The site on molybdopterin-guanine dinucleotide biosynthesis protein A from Cyanobacteriota poses a mixed chemical problem. Nonpolar side chains lie among charged and polar ones across strands, helices and a loop, so a binder must cover greasy surface without burying polar groups that have no partner. The binder here is an antibody Fv. None of its variants has been made or assayed, and all structures and outcomes are computed.

Target sequence: MLKDIIEVTPLENYKLYLKFEDGQEGIVELNQIIEFTGVFEPLKNLDTFKQVKIHPEWGTIYWENGADLDPDVLYSIITNKPIPQYRQSAIFK

Starting Fv: VH: QVQLVQSGAEVKKPGASVKVSCKASGYTFTGYVMHWVRQAPGQGLEWMGYIIIEIDRPKYHQNFKDRVTMTRDTSISTAYMELSRLRSDDTAVYYCARSGIYRYIIKPMDYWGQGTTVTVSS VL: DIVMSQSPSSLSASVGDRVTITCKSSQSLLYIHLDENLLAWYQQKPGKSPKLLIYWASSLESGVPDRFSGSGSGTDFTLTISSLQPEDFATYYCQQNAKGVTFGQGTKLEIK

Predicted structure:
Amino acid sequence: MLKDIIEVTPLENYKLYLKFEDGQEGIVELNQIIEFTGVFEPLKNLDTFKQVKIHPEWGTIYWENGADLDPDVLYSIITNKPIPQYRQSAIFK
Amino acid sequence: QVQLVQSGAEVKKPGASVKVSCKASGYTFTGYVMHWVRQAPGQGLEWMGYIIIEIDRPKYHQNFKDRVTMTRDTSISTAYMELSRLRSDDTAVYYCARSGIYRYIIKPMDYWGQGTTVTVSS
Amino acid sequence: DIVMSQSPSSLSASVGDRVTITCKSSQSLLYIHLDENLLAWYQQKPGKSPKLLIYWASSLESGVPDRFSGSGSGTDFTLTISSLQPEDFATYYCQQNAKGVTFGQGTKLEIK
């Protein structure tokens, strides 16, 4: 299950609106998904957080400092479907 | 204190449109979702859709998506629902209701407007 | 749509009675990432807007008397009023928001 993210919109309070290529959409709260450590620490700054981008080739979301999130985990959160067992995710670690 | 105040009752003929307003106060309007729910006389509650206020993004129930438009004006903290091509079975009380967002989900509707009666008759 | 079925459609009871209303969904309402069931209960009195009583199947909304309680998981849910008061005669609705929003058809609670 590889669904590309086609739209990301940053909202207040570390929230992201996401839309996937299959039409699934929802809001996730980043500070509930990750710890603000390592590559994610700069995202505490809301101006930096709002600079989220979609990778044109992989259909993932990322920040210029190298932080990214696994779209399968985000898809699971939005759709309430289990995360595929064969993929590791940083979101639950 | 949170308050949702809706526009007054409307009487319409079949084929017309109606636009109901819902003015919010007492909270940060853009931080919430606004639902629209209707209730025909003597009947239960029917969800029509919601709008994510911050980004002006509606989601409509399939039964209404061809006839309903949900919008908002953040400068006056007001949400709108417009229903077109009215028929007699659209006669109902129309409610706005807000919900917050907790982590990954839209919460239940914690505050409701007083309702707007729309009567569609020949 | 997830179909929500309430039972009974109406009932008569006396002040002081214990009342149980059930709600069944056509699909599980469990949100796996929070381990919460996305079901709410509302009370509506004639001529009034609905009032939220219970959220996430069992959590009591602020300001709601503790004689109201919710239970259940997955597809089967129950609202209980432990000792019925005169102000509790109303119509009660369950609501899911796991996939869109759907209300049950309502349960009218009348004085016997």

Binder residues carry the prefix H: (heavy chain) or L: (light chain), and target residues carry none. Numbering is sequential along each chain. Each trial is compared with the reference, the best design so far, which is initially the starting Fv.

## Trial 1: L:H33V

Think of L:H33V as a large downgrade to predicted binding. In CDR-L1, L:His33 rests against the helical residues Ser76 and Ile77 and hydrogen bonds to the side chain and backbone of Ser76. The valine variant cannot be placed reliably on the target, plausibly because this short, branched side chain has neither the ring's reach nor its polar atoms. The swap is dropped.

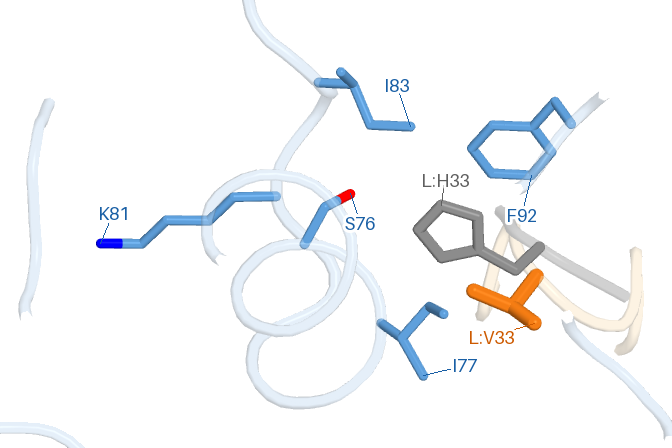
L:H33V is laid onto the reference pose, with the old side chain gray, the new one orange and target residues including Ser76, Ile77 and Phe92 blue. These views use one predicted model apiece and draw its polar contacts as dashes; the discussion ignores those that don't recur across predictions.

## Trial 2: L:I32D

In the presence of L:I32D, modelled binding appears sharply diminished. L:Ile32 lies against Asn80 and Pro82 in the target loop, and its backbone hydrogen bonds to Asn80. Aspartate yields no dependable pose and is not kept. A likely reason is the cost of stripping water from a carboxylate where a hydrocarbon used to fit.

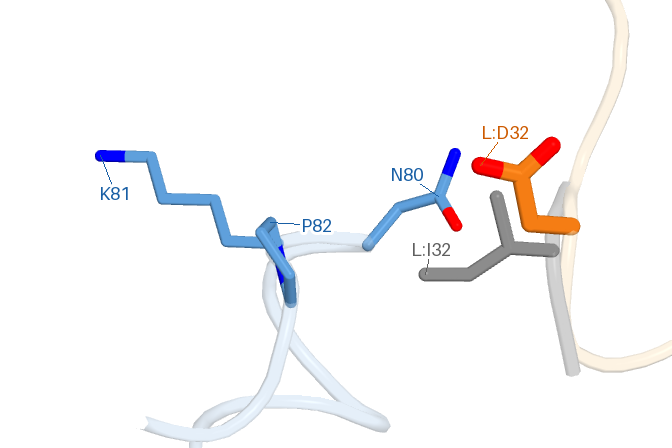
L:I32D is shown with Asn80, Lys81 and Pro82.

## Trial 3: H:R57N

Variant H:R57N gives approximate parity in predicted affinity. In CDR-H2, H:Arg57 forms a salt bridge with Glu7 and both packs against and hydrogen bonds to Tyr17, but it also sits near the positive Lys19. Asparagine keeps the Tyr17 interactions and adds a hydrogen bond to Glu25. That bond and relief from repulsion may offset the lost salt bridge. The reference stands.

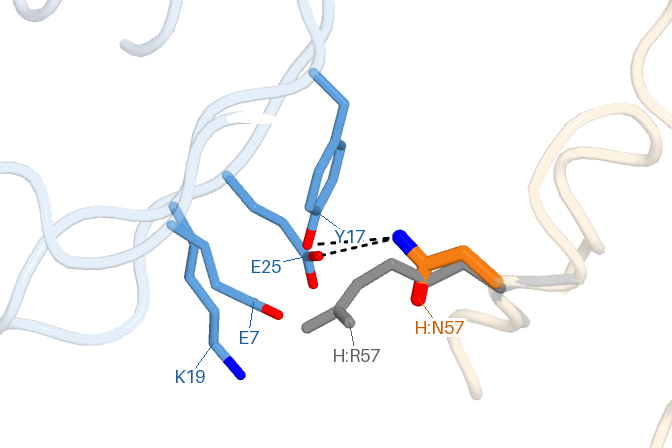
H:R57N is shown with Glu7, Tyr17, Lys19 and Glu25.

## Trial 4: H:Y102L

H:Y102L is predicted to make the binder less potent than the reference. H:Tyr102 in CDR-H3 only grazes Glu29, yet the leucine variant has no well-defined placement. Target contacts do not explain the loss, although the ring might support the shape of its own loop. Tyrosine stays.

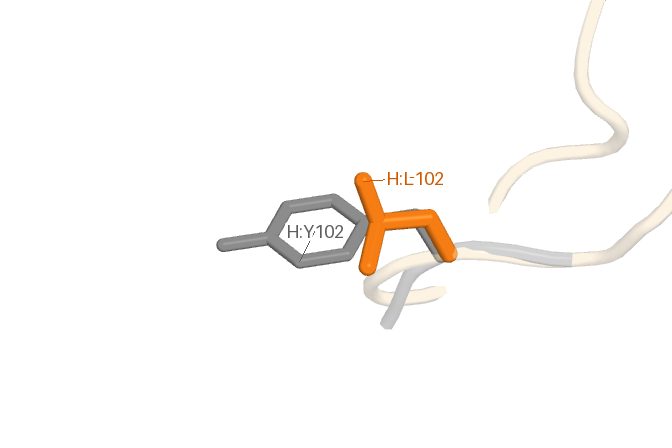
H:Y102L is shown with no target residue near enough to draw.

## Trial 5: H:R57K

H:R57K within CDR-H2 favors predicted binding. Lysine preserves the salt bridge to Glu7 and the packing against Tyr17, while the hydrogen bond to Tyr17 and the close approach to Lys19 disappear. Its compact charged group may reach the acid with less repulsion than arginine's broad guanidinium. This variant becomes the reference.

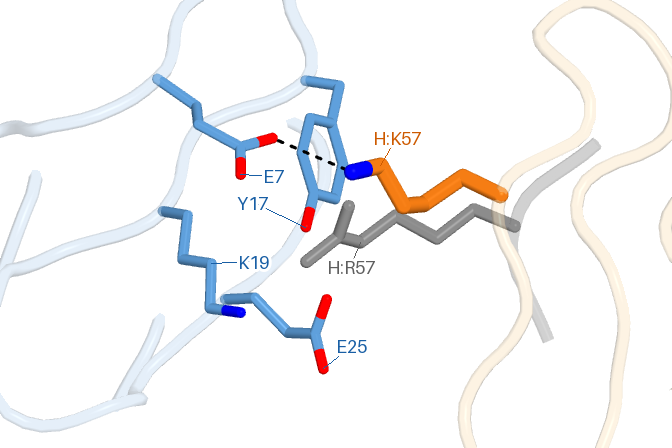
H:R57K is shown with Glu7, Tyr17, Lys19 and Glu25.

## Trial 6: L:H33Y

Think of L:H33Y as an upgrade to computed binding. Tyrosine gives up histidine's hydrogen bonds to Ser76 but still covers Ser76, Ile77 and Phe92. It also contacts Lys81 and hydrogen bonds to its backbone, and the neighboring L:Ile32 now touches Lys81 too. The longer aromatic side chain seems to bridge helix and loop. The swap joins H:R57K in the reference.

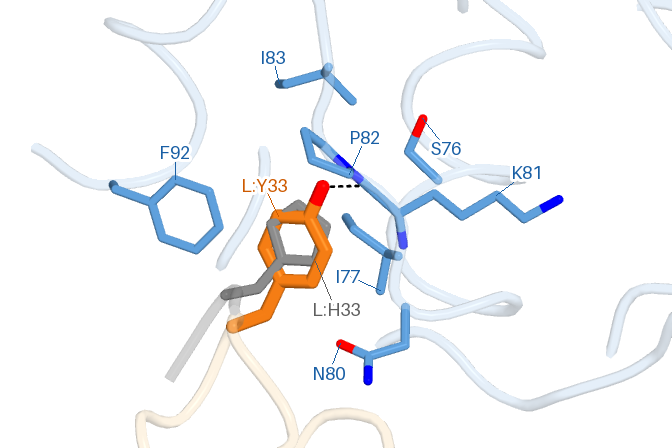
L:H33Y is shown with Ser76, Ile77, Lys81 and Phe92 among the surrounding residues.

## Trial 7: L:Y33L

With L:Y33L present, predicted binding appears greatly diminished. The swap removes the ring that meets Ser76, Ile77, Lys81 and Phe92, along with any capacity for side-chain hydrogen bonding, and no reliable complex emerges. Together with the valine result, this suggests that hydrophobicity alone is insufficient here. L:Tyr33 is retained.

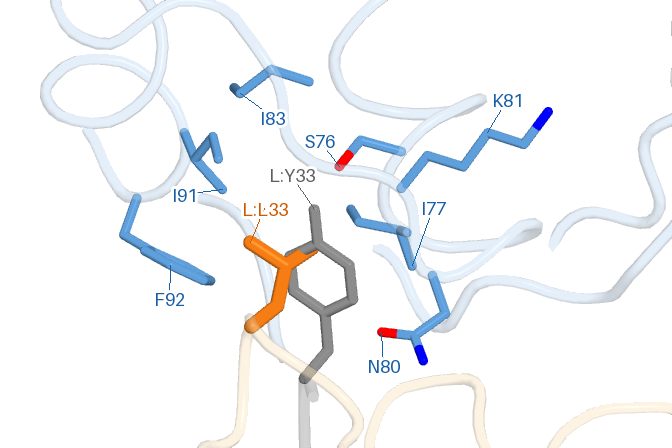
L:Y33L is shown amid residues including Ser76, Ile77, Lys81 and Phe92.

## Trial 8: L:Y31E

Variant L:Y31E brings a large loss of predicted affinity. L:Tyr31 in CDR-L1 hydrogen bonds to the Ile77 backbone and leans on Asn80. The glutamate variant has an uncertain pose and is discarded. A carboxylate offers no ring face and cannot donate a hydrogen bond to a backbone carbonyl, and either shortcoming could matter.

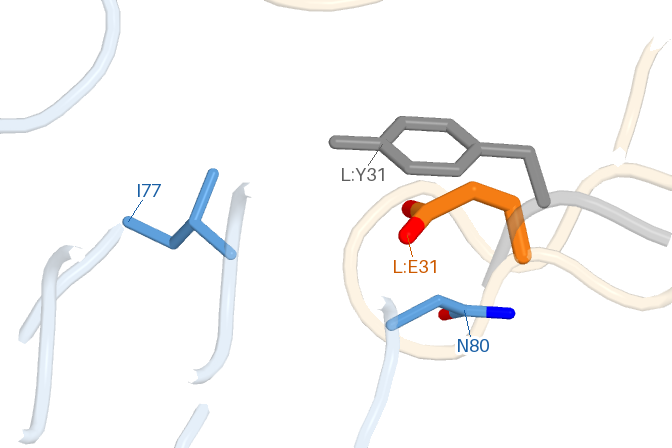
L:Y31E is shown with Ile77 and Asn80.

## Trial 9: H:I55L + H:K57P + H:Y104N

H:I55L + H:K57P + H:Y104N is expected to leave the binder far less potent than the reference. Before the swaps, H:Ile55 covers Thr9, Leu11 and Tyr17, H:Lys57 pairs with Glu7, and H:Tyr104 in CDR-H3 nestles against Val28, Gln32, Ile33 and Ile77. The variant has no trustworthy pose, and all three swaps are dropped. Altered branching, a constrained backbone, a lost charge or a lost ring could each contribute, and this trial cannot separate them.

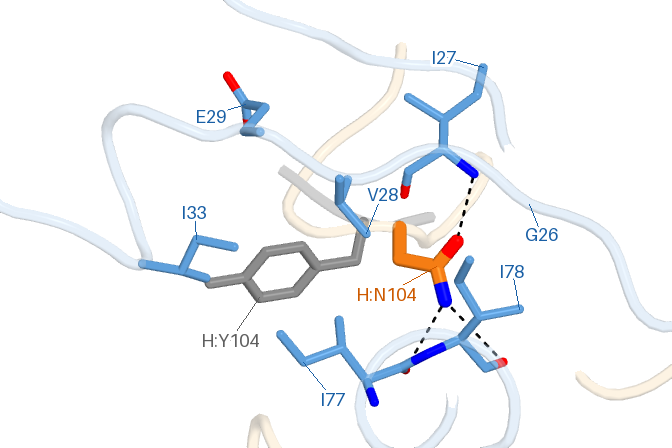
H:Y104N is shown amid residues including Val28, Ile33 and Ile77.

## Trial 10: H:E54D

H:E54D within CDR-H2 strongly disfavors modelled binding. H:Glu54 lies along the strand residues Leu11 and Glu12 and hydrogen bonds to the Glu12 backbone despite their shared negative charge. Aspartate gives no settled pose. Being one methylene shorter, it may keep the repulsion while falling short of the useful contacts. Glutamate stays.

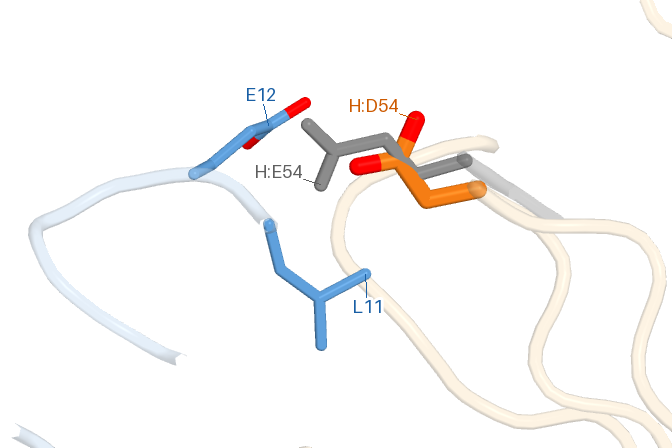
H:E54D is shown with Leu11 and Glu12.

## Trial 11: H:K57A

Think of H:K57A as a severe downgrade to predicted binding. Alanine cannot reproduce lysine's salt bridge to Glu7 and offers little surface to Tyr17, and the variant cannot be positioned with confidence. Because neutral asparagine roughly matches arginine, the loss probably reflects missing packing and polar contacts as well as missing charge. The reference keeps lysine.

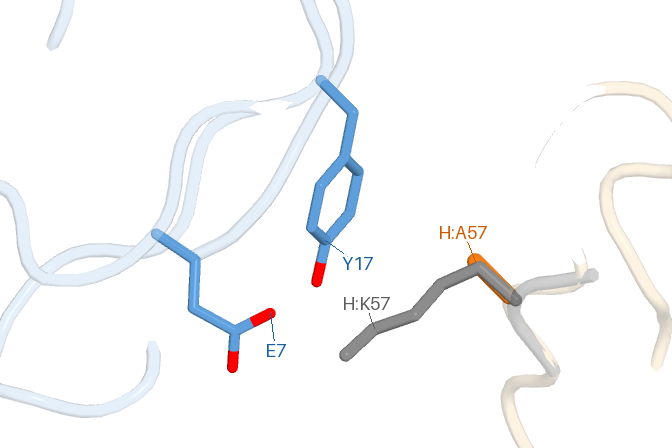
H:K57A is laid onto the reference pose beside Glu7 and Tyr17.

## Trial 12: L:Y33W

In the presence of L:Y33W, computed binding appears diminished. Tryptophan stays on Ser76 and Ile77, hydrogen bonds to Ser76 and reaches Val73, Ile83 and Ile91. However, it loses tyrosine's contacts with Lys81 and Phe92, and L:Ile32 parts from Lys81 and Pro82. The bulkier ring apparently gains new surface at the expense of the fit to the target loop, and it is not adopted.

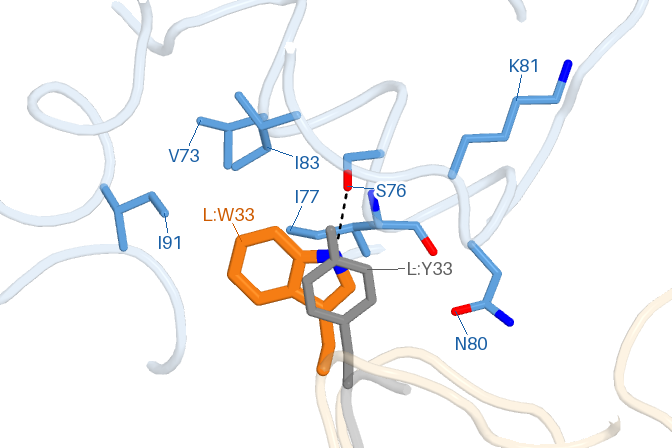
L:Y33W is shown amid residues including Val73, Ser76, Ile77, Ile83 and Ile91.

## Trial 13: L:Y31K

Variant L:Y31K shows a steep loss of predicted affinity. Lysine replaces the phenol that engages Asn80 and the Ile77 backbone, and the pose becomes unreliable. Since both charges fare poorly here, the position more likely depends on tyrosine's rigid shape and hydroxyl than on electrostatics. The reference is unchanged.

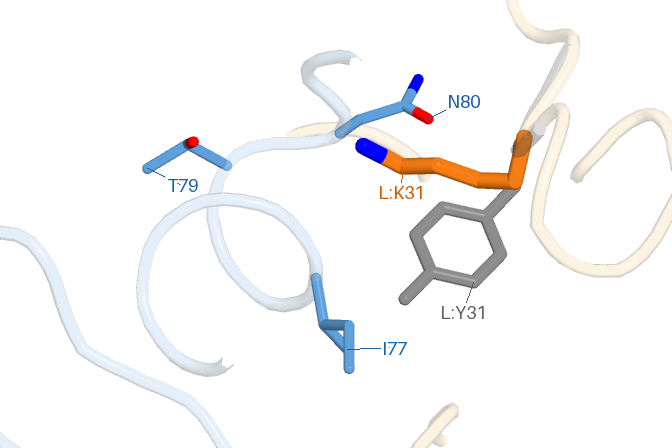
L:Y31K is laid onto the reference pose beside Ile77, Thr79 and Asn80.

## Trial 14: H:R103K

By prediction, H:R103K renders the binder more potent than the reference. H:Arg103 in CDR-H3 packs against the helical Gln32 and hydrogen bonds to it, whereas lysine keeps only the packing. The contacts do not account for the gain, though they suggest that this hydrogen bond is dispensable. The swap is carried forward.

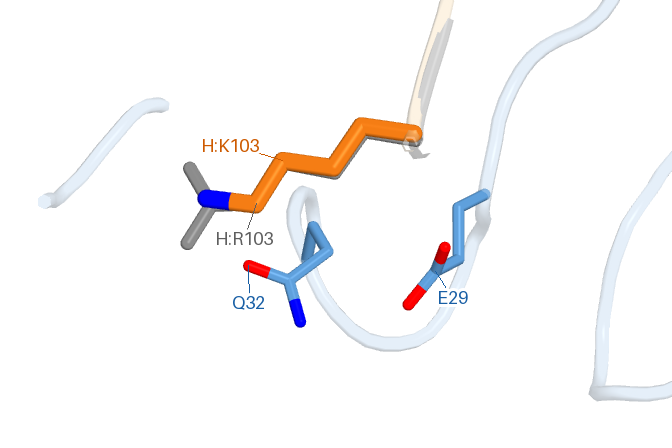
H:R103K is shown with Glu29 and Gln32.

## Trial 15: H:K103N + L:L30N + L:Y31N

H:K103N + L:L30N + L:Y31N within the binding loops strongly disfavors predicted binding. H:Asn103 still meets Gln32 and adds a hydrogen bond from its backbone to Glu29, and L:Asn30 preserves leucine's backbone bond to Asn80. L:Asn31, however, loses the bond to Ile77 and only brushes Asn80. Elsewhere, H:Ile101 leaves Ile27, and H:Tyr104 leaves Gln32 and Ile33. Other swaps of L:Tyr31 make its removal a plausible cause, but it is not isolated here. None of the three is kept.

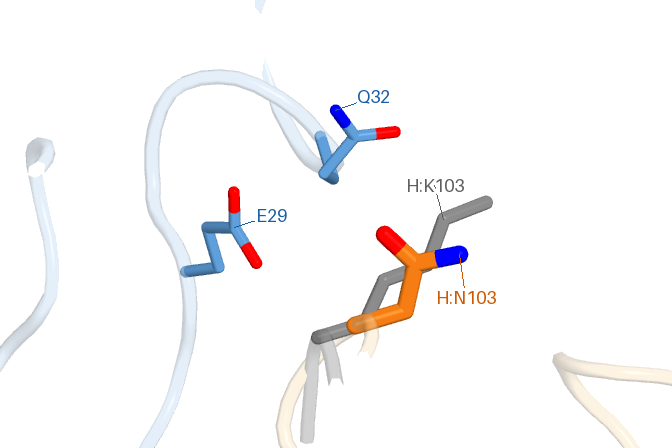
H:K103N is shown with Glu29 and Gln32.

## Trial 16: H:E54N

Think of H:E54N as a downgrade to modelled binding. Asparagine removes the like-charge pairing with Glu12, but it also loses the backbone hydrogen bond and merely skims Pro10, Leu11 and Glu12. The penalty is milder than for the similarly sized aspartate, which fits the idea that reach matters and that a negative charge without it is an added burden. H:Glu54 remains.

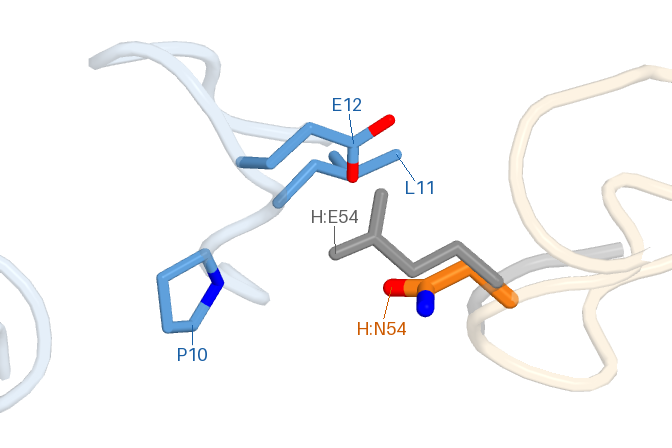
H:E54N is shown with Pro10, Leu11 and Glu12.

## Trial 17: H:S99A + H:Y104F + L:A98L

With H:S99A + H:Y104F + L:A98L present, predicted binding appears enhanced. Neither H:Ser99 nor H:Ala99 in CDR-H3 contacts the target consistently. H:Phe104 keeps tyrosine's packing against Val28, Gln32, Ile33 and Ile77, so this largely nonpolar patch seems not to need the hydroxyl. In CDR-L3, L:Leu98 reaches Asn80, where alanine makes no lasting contact. Added packing and easier burial of the ring may both help, but no single swap can take the credit. All three enter the reference.

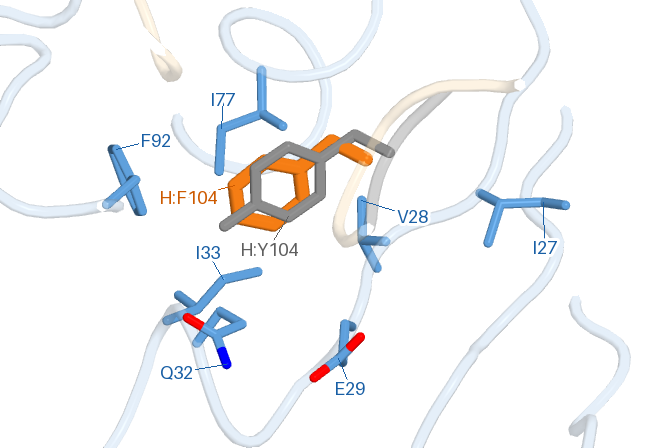
H:Y104F is shown amid residues including Val28, Gln32, Ile33 and Ile77.

## Trial 18: L:Y31S

Variant L:Y31S leads to a large loss of predicted affinity. Serine has a hydroxyl, but it misses the Ile77 backbone and scarcely reaches Asn80. H:Phe104 also loses Gln32, L:Ile32 loses Lys81, and L:Tyr33 trades its hydrogen bond to the Lys81 backbone for one to Ser76. A new bond from the H:Lys103 backbone to Glu29 does not appear to compensate. The ring of L:Tyr31 probably both positions its hydroxyl and steadies the wider interface. The swap is dropped.

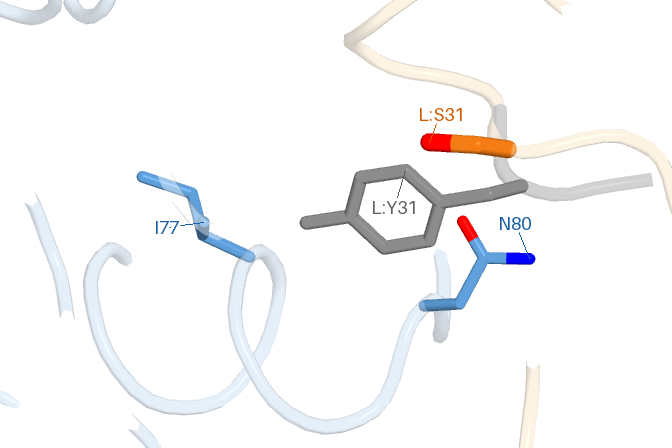
L:Y31S is shown with Ile77 and Asn80.

## The final design

The best design is the trial 17 variant, which carries H:R57K + H:S99A + H:R103K + H:Y104F + L:H33Y + L:A98L. It is predicted to bind far better than the starting Fv, and its interface is modelled with confidence.

Final Fv: VH: QVQLVQSGAEVKKPGASVKVSCKASGYTFTGYVMHWVRQAPGQGLEWMGYIIIEIDKPKYHQNFKDRVTMTRDTSISTAYMELSRLRSDDTAVYYCARAGIYKFIIKPMDYWGQGTTVTVSS VL: DIVMSQSPSSLSASVGDRVTITCKSSQSLLYIYLDENLLAWYQQKPGKSPKLLIYWASSLESGVPDRFSGSGSGTDFTLTISSLQPEDFATYYCQQNLKGVTFGQGTKLEIK

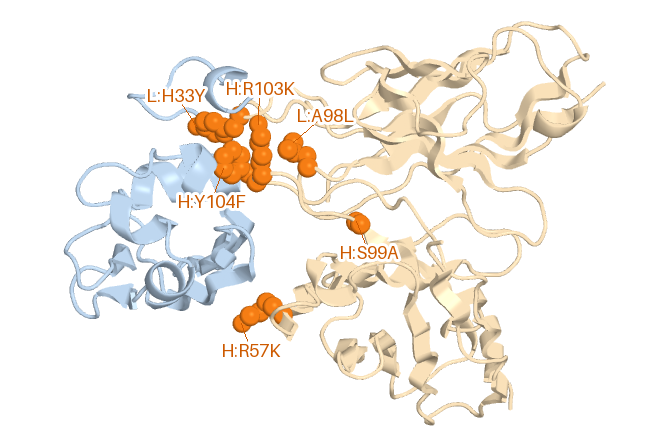
The whole final complex is shown with the target pale blue, the binder pale orange and the side chains that differ from the start as orange spheres.

## What this target wants from a binder

At the helix and loop from Ser76 to Ile83, the predictions favor two tyrosines flanking a hydrophobic residue. L:Tyr31 bonds to the Ile77 backbone, L:Ile32 covers Asn80 to Pro82, and L:Tyr33 packs between helix and loop, bonding in the final model to the backbones of Lys81 and Ile83. The L:Leu30 backbone and L:Leu98 help enclose Asn80.

On the strands, they favor the reach of H:Glu54 toward Leu11 and Glu12, and H:Lys57 pairing with Glu7 while resting on Tyr17. H:Ile52, H:Ile55 and H:Ile101 supply nonpolar packing, although none is varied alone. Around Gln32, they favor H:Lys103 over arginine and are consistent with an aromatic ring at H:104, where phenylalanine is supported only as part of a combined change.

The predictions argue against charged or small replacements for L:Tyr31, aspartate for L:Ile32, and aliphatic or oversized residues for L:Tyr33. They also disfavor shortening H:Glu54, trimming H:Lys57 to alanine and replacing H:Tyr102 with leucine, even though that tyrosine hardly meets the target.